The target is a HicB-like antitoxin of toxin-antitoxin system domain-containing protein.

Target sequence: MDYTVIIHDAEEGGYWVEVPALPGCFSQGESMEEALRNIEEAIAVHLDALTEEGKSAPPDIGWMVARVAVPTIQTQRTAARKRPHKV

Starting antibody Fv, numbered sequentially along each chain: VH: QVQLVQSGAEVKKPGSSVKVSCKASGGTFNTKSYSWVRQAPGQGLEYLGYIYTRLDTTNYNEKFKGRVTITADKSTSTAYMELSSLRSEDTAVYYCARIAYTSDDIYLSLDVWGQGTMVTVSS VL: DVVMTQSPLSLPVTLGQPASISCRSSQSHGPLSFLVTVNWFQQRPGQSPRRLIYKISNRASGVPDRFSGSGSGTDFTLKISRVEAEDVGVYYCMQSSLHTATFGQGTKLEIK

In silico complex, binder last:
């Protein structure tokens, strides 16, 4: 089962990672490779806990990434907004 | 009623290695993590590291990286901690502890502890 | 490296009186405080440690309600509302993430 993750730069260096479909599931790493290995373990741990509690794994569906244009403080000069469509 | 039963006391010479076992009973083994914590005589608790048994992934306290190895044997429901290049300051009681997970709490939280194993390092 | 500093290190208390132990982290996480948590453990004389409090304020199963935990940021507190004879021992805070943990030095609670 695959889960989408969001990787963040940490202010003090390194990375931290969250899983949109699994609230409370996080990891950290000094490199992106380490952070991704750690989130794989964190996801497995979280899913094991859900199974022991008699709960099903949330599917990694029903959410999207989109971009939204925000008007500047100047007068608006272009009319169209484009919304990226899912993958 | 999960129980962790550790191997017996050991006396070791400096420069040697020790391997302590921790047998789990009364619960699932293959989906849990098992950690090791030590306590020198009259001193506080010191965290060594853990193994997550499903993936055999480990993370070690940096102070002990290179000297500590934590393993698990699923067929016997037993976790192991091996400490190499022993010194007199490694004399301590070594505890295994299970990491308790819930869907609200996936942090290291040591909910069940073994009885401890005394390791004495002397010339 | 995080350091967890407990205060006091020795705590003599009269039976029936309250006790308070503080624990301070050397590291603030600010808006990322969710990456770590704090647990409390009790070690009675001659025994293995046992968990009292997890996730800052949740009592572990079987722990009497006279024990409570609180805190945020870098400052965390364990309170015992009325100390009983069986509460003698050493108390440890522990900061943990998914992958590592650090104990405080311990606070020895004694009946005076």
């Amino acid at each position: 089962m695959d889960y989408t993750v969001i990787i963040h730069d940490a202010e003090e260096g390194g990375y931290w990672v969250e899983v949109p479909a699994l609230p409370g599931c996080f990891s950290q790493g000094e490199s992106m490779e380490e952070a991704l290995r750690n989130i794989e373990e964190a996801i497995a741990v979280h899913l094991d806990a859900l199974t022991e509690e008699g709960k099903s794994a949330p599917p990694d569906i029903g959410w999207m990434v989109a971009r939204v244009a925000v008007p500047t403080i100047q007068t608006q000069r272009t009319a169209a907004r484009k919304r990226p469509h899912k993958v | 009623q999960v129980q962790l039963v550790q191997s017996g006391a050991e006396v070791k010479k400096p420069g040697s290695s020790v391997k302590v076992s921790c047998k789990a009973s009364g619960g699932t083994f293959n989906t849990k993590s098992y950690s090791w914590v030590r306590q020198a005589p009259g001193q506080g608790l010191e965290y060594l590291g853990y193994i997550y048994t499903r993936l055999d992934t480990t993370n070690y306290n940096e102070k002990f990286k290179g000297r500590v190895t934590i393993t698990a044997d699923k067929s016997t429901s037993t976790a192991y901690m091996e400490l190499s290049s022993l010194r007199s300051e490694d004399t301590a009681v070594y505890y295994c502890a299970r990491i308790a997970y819930t869907s609200d709490d996936i942090y290291l939280s040591l909910d069940v502890w073994g009885q401890g194993t005394m390791v004495t390092v002397s010339s | 490296d995080v350091v967890m500093t407990q205060s006091p290190l020795s705590l003599p208390v009269t039976l029936g009186q309250p006790a308070s132990i503080s624990c301070r982290s050397s590291q603030s996480h600010g808006p990322l405080s969710f990456l770590v948590t704090v647990n409390w453990f009790q070690q009675r004389p001659g025994q293995s440690p046992r968990r009292l409090i997890y996730k800052i304020s949740n009592r572990a199963s079987g722990v009497p309600d006279r024990f409570s935990g609180s805190g945020s940021g870098t400052d965390f507190t364990l309170k015992i509302s009325r100390v009983e004879a069986e509460d003698v021992g050493v108390y440890y805070c522990m900061q943990s993430s998914l992958h590592t943990a650090t104990f405080g030095q311990g606070t020895k609670l004694e009946i005076k």

All structures and binding effects described here are computed predictions, not measurements.

The heavy-chain T53V mutant should bind the target more avidly than the starting antibody. Neither threonine nor valine makes a lasting target contact at this CDR-H2 position, so the contacts don't explain the gain. T53V is kept, and this mutant becomes the reference, the design on which further substitutions are made and judged.

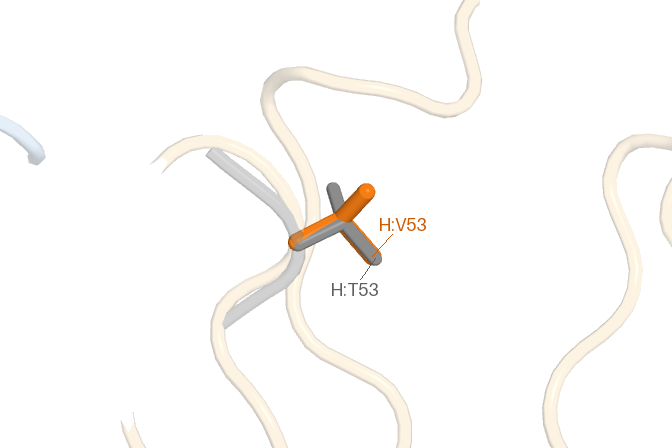
Heavy-chain T53V, with the old side chain gray and the new one orange; target residues, blue in these close-ups, are too distant to appear here. These views use one predicted model apiece and draw its polar contacts as dashes; only those that persist from model to model count as bonds in the text.

The light-chain H99Y mutant's predicted grip on the target is looser than the reference's. In CDR-L3, histidine rests against target N38 and E41. Tyrosine keeps N38 but trades E41 for target S27 and Q28, hydrogen-bonding to the Q28 backbone, while heavy-chain I106 loses target V45. The new contacts apparently don't repay the lost ones, so histidine stays.

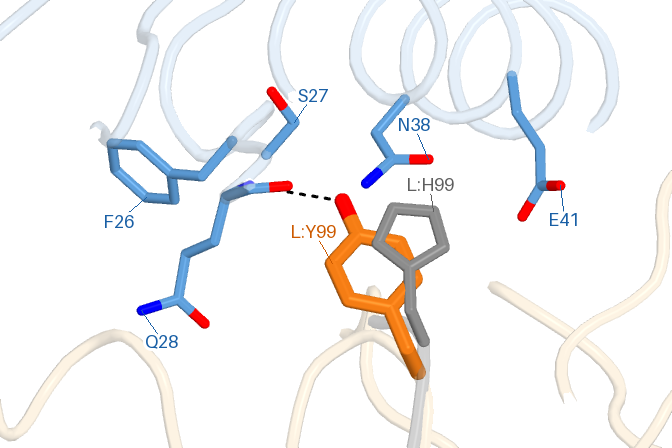
Light-chain H99Y beside target F26, S27, Q28, N38 and E41.

With heavy-chain D105S/Y107G and light-chain S33P/V38L, the complex is predicted to be about as tight as with the reference. None of these CDR-H3 and CDR-L1 positions holds the target steadily, before or after. Some contacts elsewhere lapse at little apparent cost, including the hydrogen bond from heavy-chain T31 to target E52. The reference is unchanged.

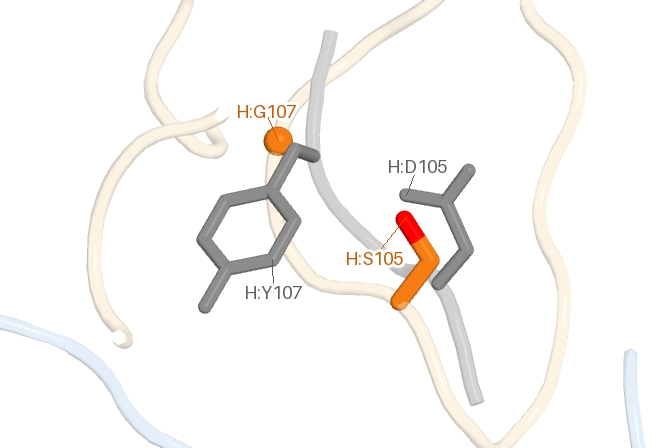
Heavy-chain D105S/Y107G, with no target residue near enough to draw.

Introduced into the reference, heavy-chain T57S produces essentially no change in predicted binding. Both side chains hydrogen-bond from CDR-H2 to target E41, suggesting that the hydroxyl does the work and threonine's methyl is dispensable. Heavy-chain I106 also picks up target H46, but the substitution is not adopted.

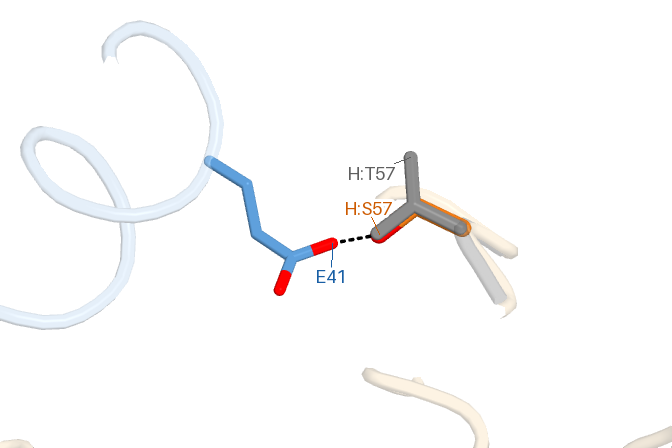
Heavy-chain T57S next to target E41.

The mutant combining heavy-chain T31Q/Y52S/T102N with light-chain F34Y should bind far less avidly than the reference, and is dropped. In the reference, heavy-chain Y52 lies across target E41, A44 and V45 and hydrogen-bonds to D48, heavy-chain T31 meets target D48 and E52, and light-chain F34 meets target W16 and F26. The mutant cannot be placed reliably on the target, so its contacts are unknown. Losing the CDR-H2 tyrosine ring is one plausible cause.

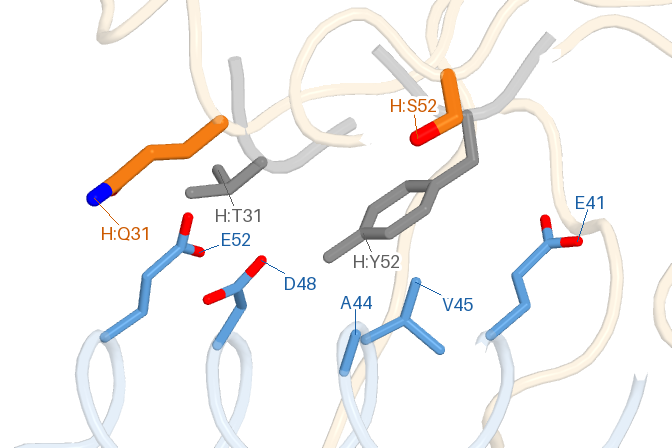
Heavy-chain T31Q/Y52S with target E41, A44, V45, D48 and E52.

With heavy-chain T57N/S103Y and light-chain L32R/L35V, the modelled grip is far looser than before. Heavy-chain N57 still bonds to target E41. In CDR-H3, Y103 adds target H46 but loses serine's side-chain hydrogen bond to target E53. In CDR-L1, both leucines leaned on target W16, which arginine only grazes and the shorter valine misses. Either the lost bond or the lost hydrophobic cover could matter, and the set is discarded.

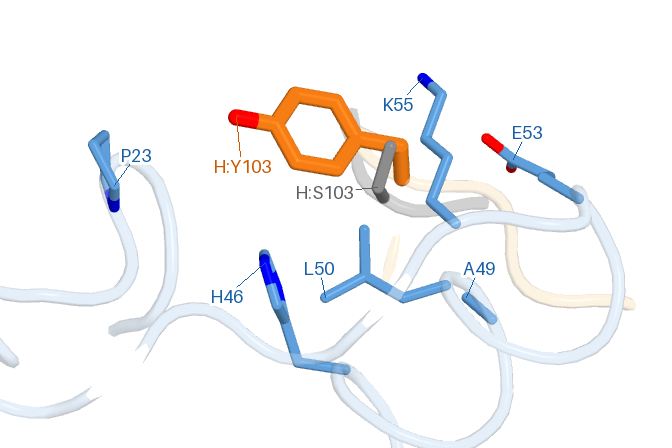
Heavy-chain S103Y among target residues including H46, L50 and E53.

The complex bearing heavy-chain T28S/I106N and light-chain F34I/L98W is expected to be about as tight as the reference complex. In CDR-H3, N106 swaps nonpolar contact with target C25 and V45 for hydrogen bonds to the backbone of target G24 and F26. In CDR-L3, the larger W98 reaches target F26, S27 and E41. Meanwhile, light-chain I34 loses target F26, and heavy-chain S28 loses target E52. Gains and losses may cancel, and nothing is carried forward.

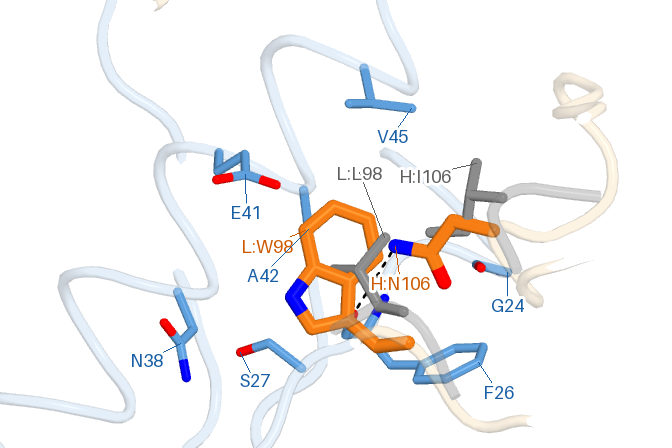
Heavy-chain I106N and light-chain L98W near target residues including G24, F26, S27, E41 and V45.

Added to the reference, heavy-chain T31Q/Y52T/I106L and light-chain F34W produce a large loss in predicted binding. The antibody's L106 and W34 keep their predecessors' partners. Heavy-chain T52, however, reaches only target E41, giving up A44, V45 and D48, and heavy-chain Q31 lets go of target E52. This thinner hold on the target helix may explain the loss, though no substitution is isolated. The reference stands.

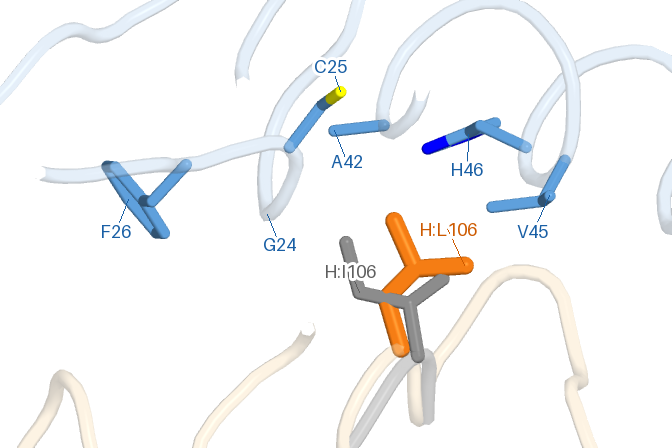
Heavy-chain I106L with target residues including C25, V45 and H46.

The heavy-chain T28D mutant should bind about as well as the reference, which stays in place. This CDR-H1 threonine hydrogen-bonds to target E52, whereas aspartate, sharing glutamate's negative charge, finds no stable partner. Heavy-chain T31 loses its bond to E52 too, which suggests that these bonds contribute little.

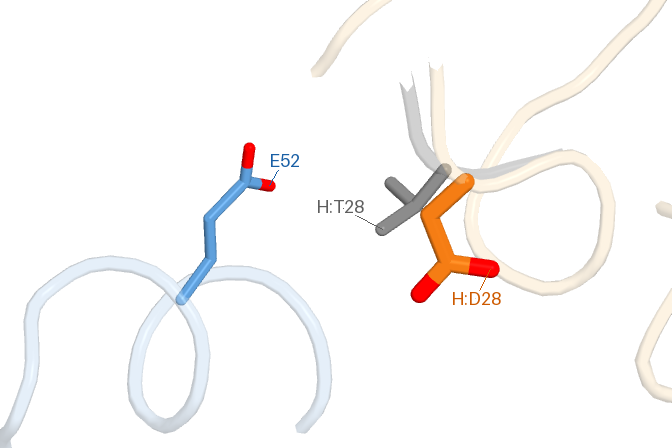
Heavy-chain T28D near target E52.

For heavy-chain T57S with light-chain V38L/I56V/H99F, the predicted grip is looser than the reference's. Heavy-chain S57 preserves the bond to target E41, and light-chain positions 38 and 56 make no lasting contact. Light-chain F99 keeps target N38 but loses E41, as tyrosine did, and light-chain L35 loses target W16. Histidine's smaller, polar ring may suit the glutamate better, although the other substitutions cloud the comparison. The mutant is set aside.

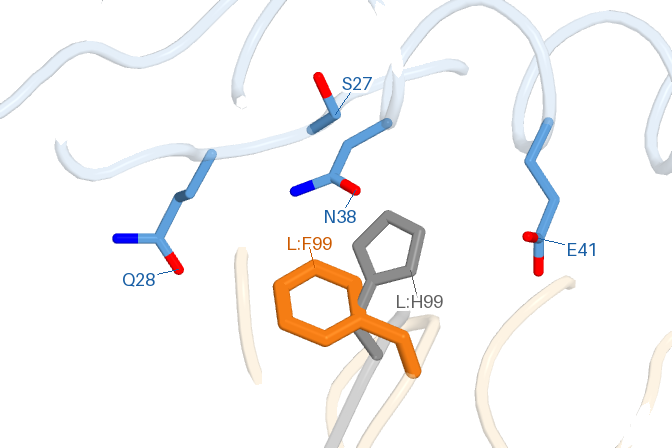
Light-chain H99F beside target S27, Q28, N38 and E41.

The complex formed with heavy-chain T57S/D105N/Y107F and light-chain V38L is predicted to be tighter than with the reference. Heavy-chain S57 maintains the bond to target E41, and the other positions have no steady partner on the target, so the contacts offer no explanation. Removing a negative charge might help against this acidic surface, but the earlier set containing D105S did that without benefit. All four substitutions pass into the new reference.

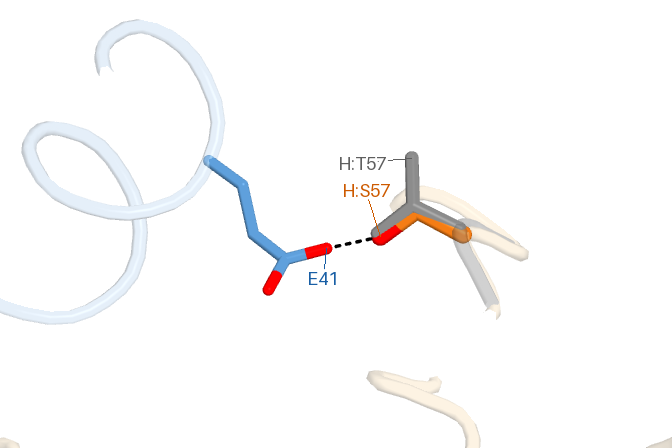
Heavy-chain T57S alongside target E41.

Introduced into this reference, heavy-chain D56G produces no appreciable change in computed binding. Neither residue engages the target from this CDR-H2 position. Heavy-chain L55 slips off target A44, and light-chain H99 loses a bond to the target N38 backbone. Removing an acidic side chain is not enough here, and D56 stays.

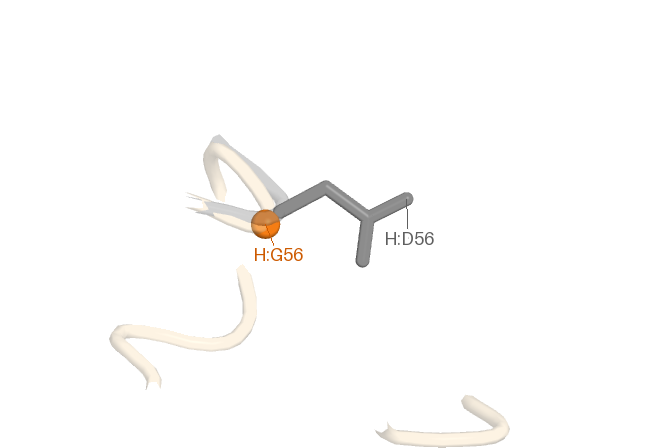
Heavy-chain D56G, with no target residue within drawing range.

The light-chain F34I mutant should bind less avidly than the reference. Isoleucine still touches target W16 and F26 from CDR-L1, but a flat ring probably fits these aromatic side chains better. Light-chain H99 also loses its hydrogen bonds to target N38 and E41. F34I appeared earlier in a neutral combination, where other changes may have masked its cost. Phenylalanine is retained.

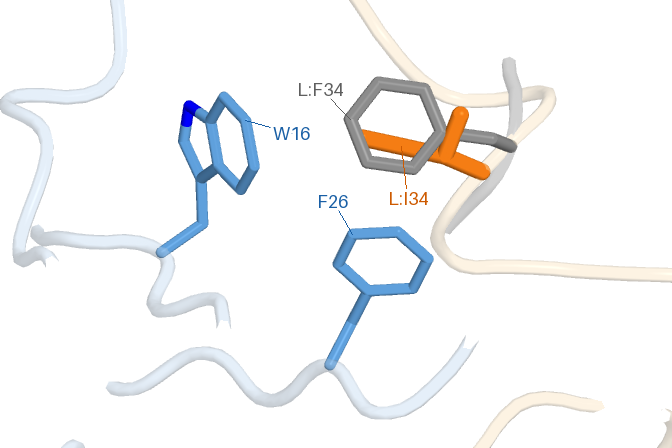
Light-chain F34I against target W16 and F26.

The heavy-chain Y50H/Y52K/Y101I/I106V mutant's modelled grip is far looser than before. In CDR-H2, H50 loses tyrosine's hold on target E41, while K52 forms a salt bridge to E41 but surrenders target A44 and D48. In CDR-H3, I101 keeps target V45, but V106 leaves target C25, V45 and H46 for G24. The salt bridge seemingly cannot replace so much packing and hydrogen bonding, and the reference is kept.

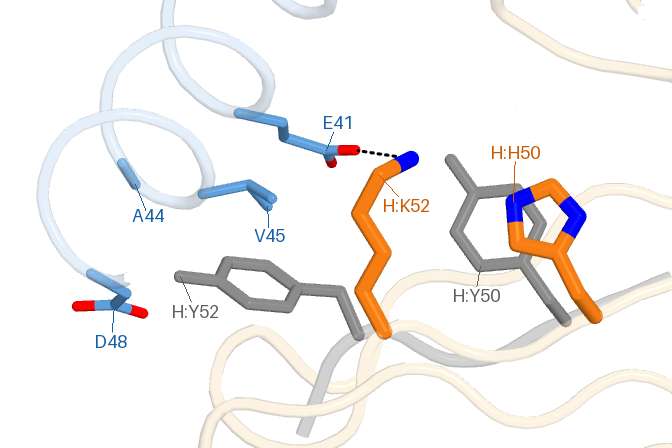
Heavy-chain Y50H/Y52K with target E41, A44, V45 and D48.

With heavy-chain I99S and light-chain P31F/L32S/I56T, the complex is expected to be tighter than with the reference. In CDR-L1, F31 rests on target E12, where proline had no contact, while S32 only brushes target W16. Heavy-chain position 99 and light-chain position 56 stay out of steady contact. Elsewhere, light-chain L98 settles against target E41 and V45, and heavy-chain T28 and K32 release target E52. The added packing may outweigh those polar losses, though no single substitution can take the credit. This mutant becomes the reference.

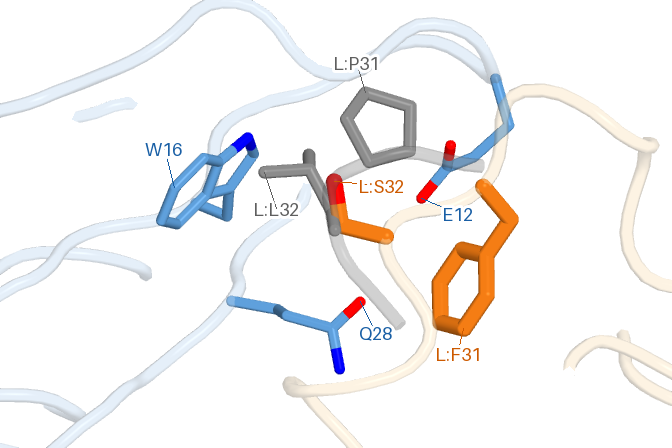
Light-chain P31F/L32S with target E12, W16 and Q28, the old antibody overlaid on the new pose.

Placed in that reference, heavy-chain S57K/I106N and light-chain G30N/L35M produce a large loss in predicted binding. Heavy-chain K57 touches target E41 without serine's hydrogen bond, and N106 merely skims the patch where isoleucine nestled against target C25, A42, V45 and H46. Light-chain N30 gains a bond to target E11, while M35 trades target W16 for S27. I106N was tolerated earlier when it bonded to the target backbone, so its effect may depend on its neighbors. None of these substitutions is kept.

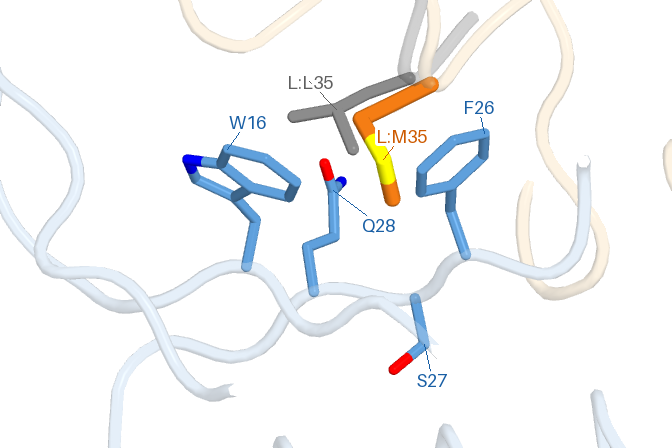
Light-chain L35M beside target W16, F26, S27 and Q28.

The best design overall carries heavy-chain T53V/T57S/I99S/D105N/Y107F and light-chain P31F/L32S/V38L/I56T. It is predicted to bind far better than the starting antibody, and its interface is modelled with confidence.

Final sequence: VH: QVQLVQSGAEVKKPGSSVKVSCKASGGTFNTKSYSWVRQAPGQGLEYLGYIYVRLDSTNYNEKFKGRVTITADKSTSTAYMELSSLRSEDTAVYYCARSAYTSDNIFLSLDVWGQGTMVTVSS VL: DVVMTQSPLSLPVTLGQPASISCRSSQSHGFSSFLVTLNWFQQRPGQSPRRLIYKTSNRASGVPDRFSGSGSGTDFTLKISRVEAEDVGVYYCMQSSLHTATFGQGTKLEIK

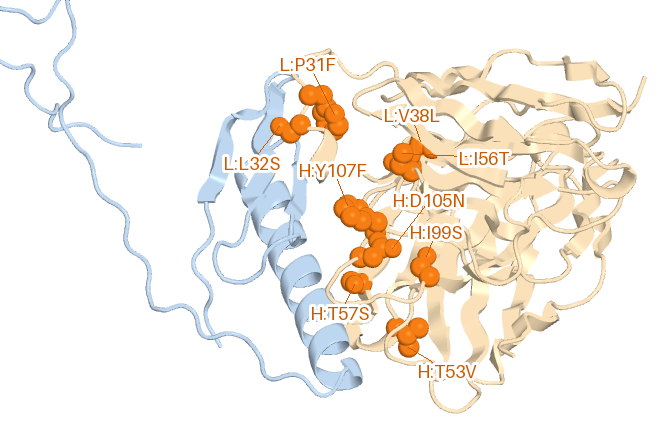
The final complex, with the target pale blue, the antibody pale orange and side chains that differ from the start as orange spheres.

The predictions favor a binder that covers the target's acidic helix with both hydrogen-bond donors and nonpolar surface. On the heavy chain, that means Y50 and a small hydroxyl at position 57 for target E41, Y52 and the positive R54 for target D48, and S103 for target E53. Heavy-chain Y52, Y101 and I106 gather around target V45, with the isoleucine also reaching target C25, A42 and H46.

On the light chain, they favor an aromatic F34 and a hydrophobic L35 against target W16 and F26, and histidine at position 99 beside target N38 and E41. Light-chain F31 on target E12 belongs to a favorable combination, and heavy-chain V53 shows that a position without direct contact can help too.

The clearest substitutions to avoid are light-chain H99Y and F34I, each of which weakens predicted binding alone. Replacing heavy-chain Y52 or light-chain L35 also looks risky, since every such mutant fares far worse, though always with other substitutions present. Polar contacts with target E52 appear expendable, and the predictions give little reason to sacrifice established packing for an extra hydrogen bond or salt bridge.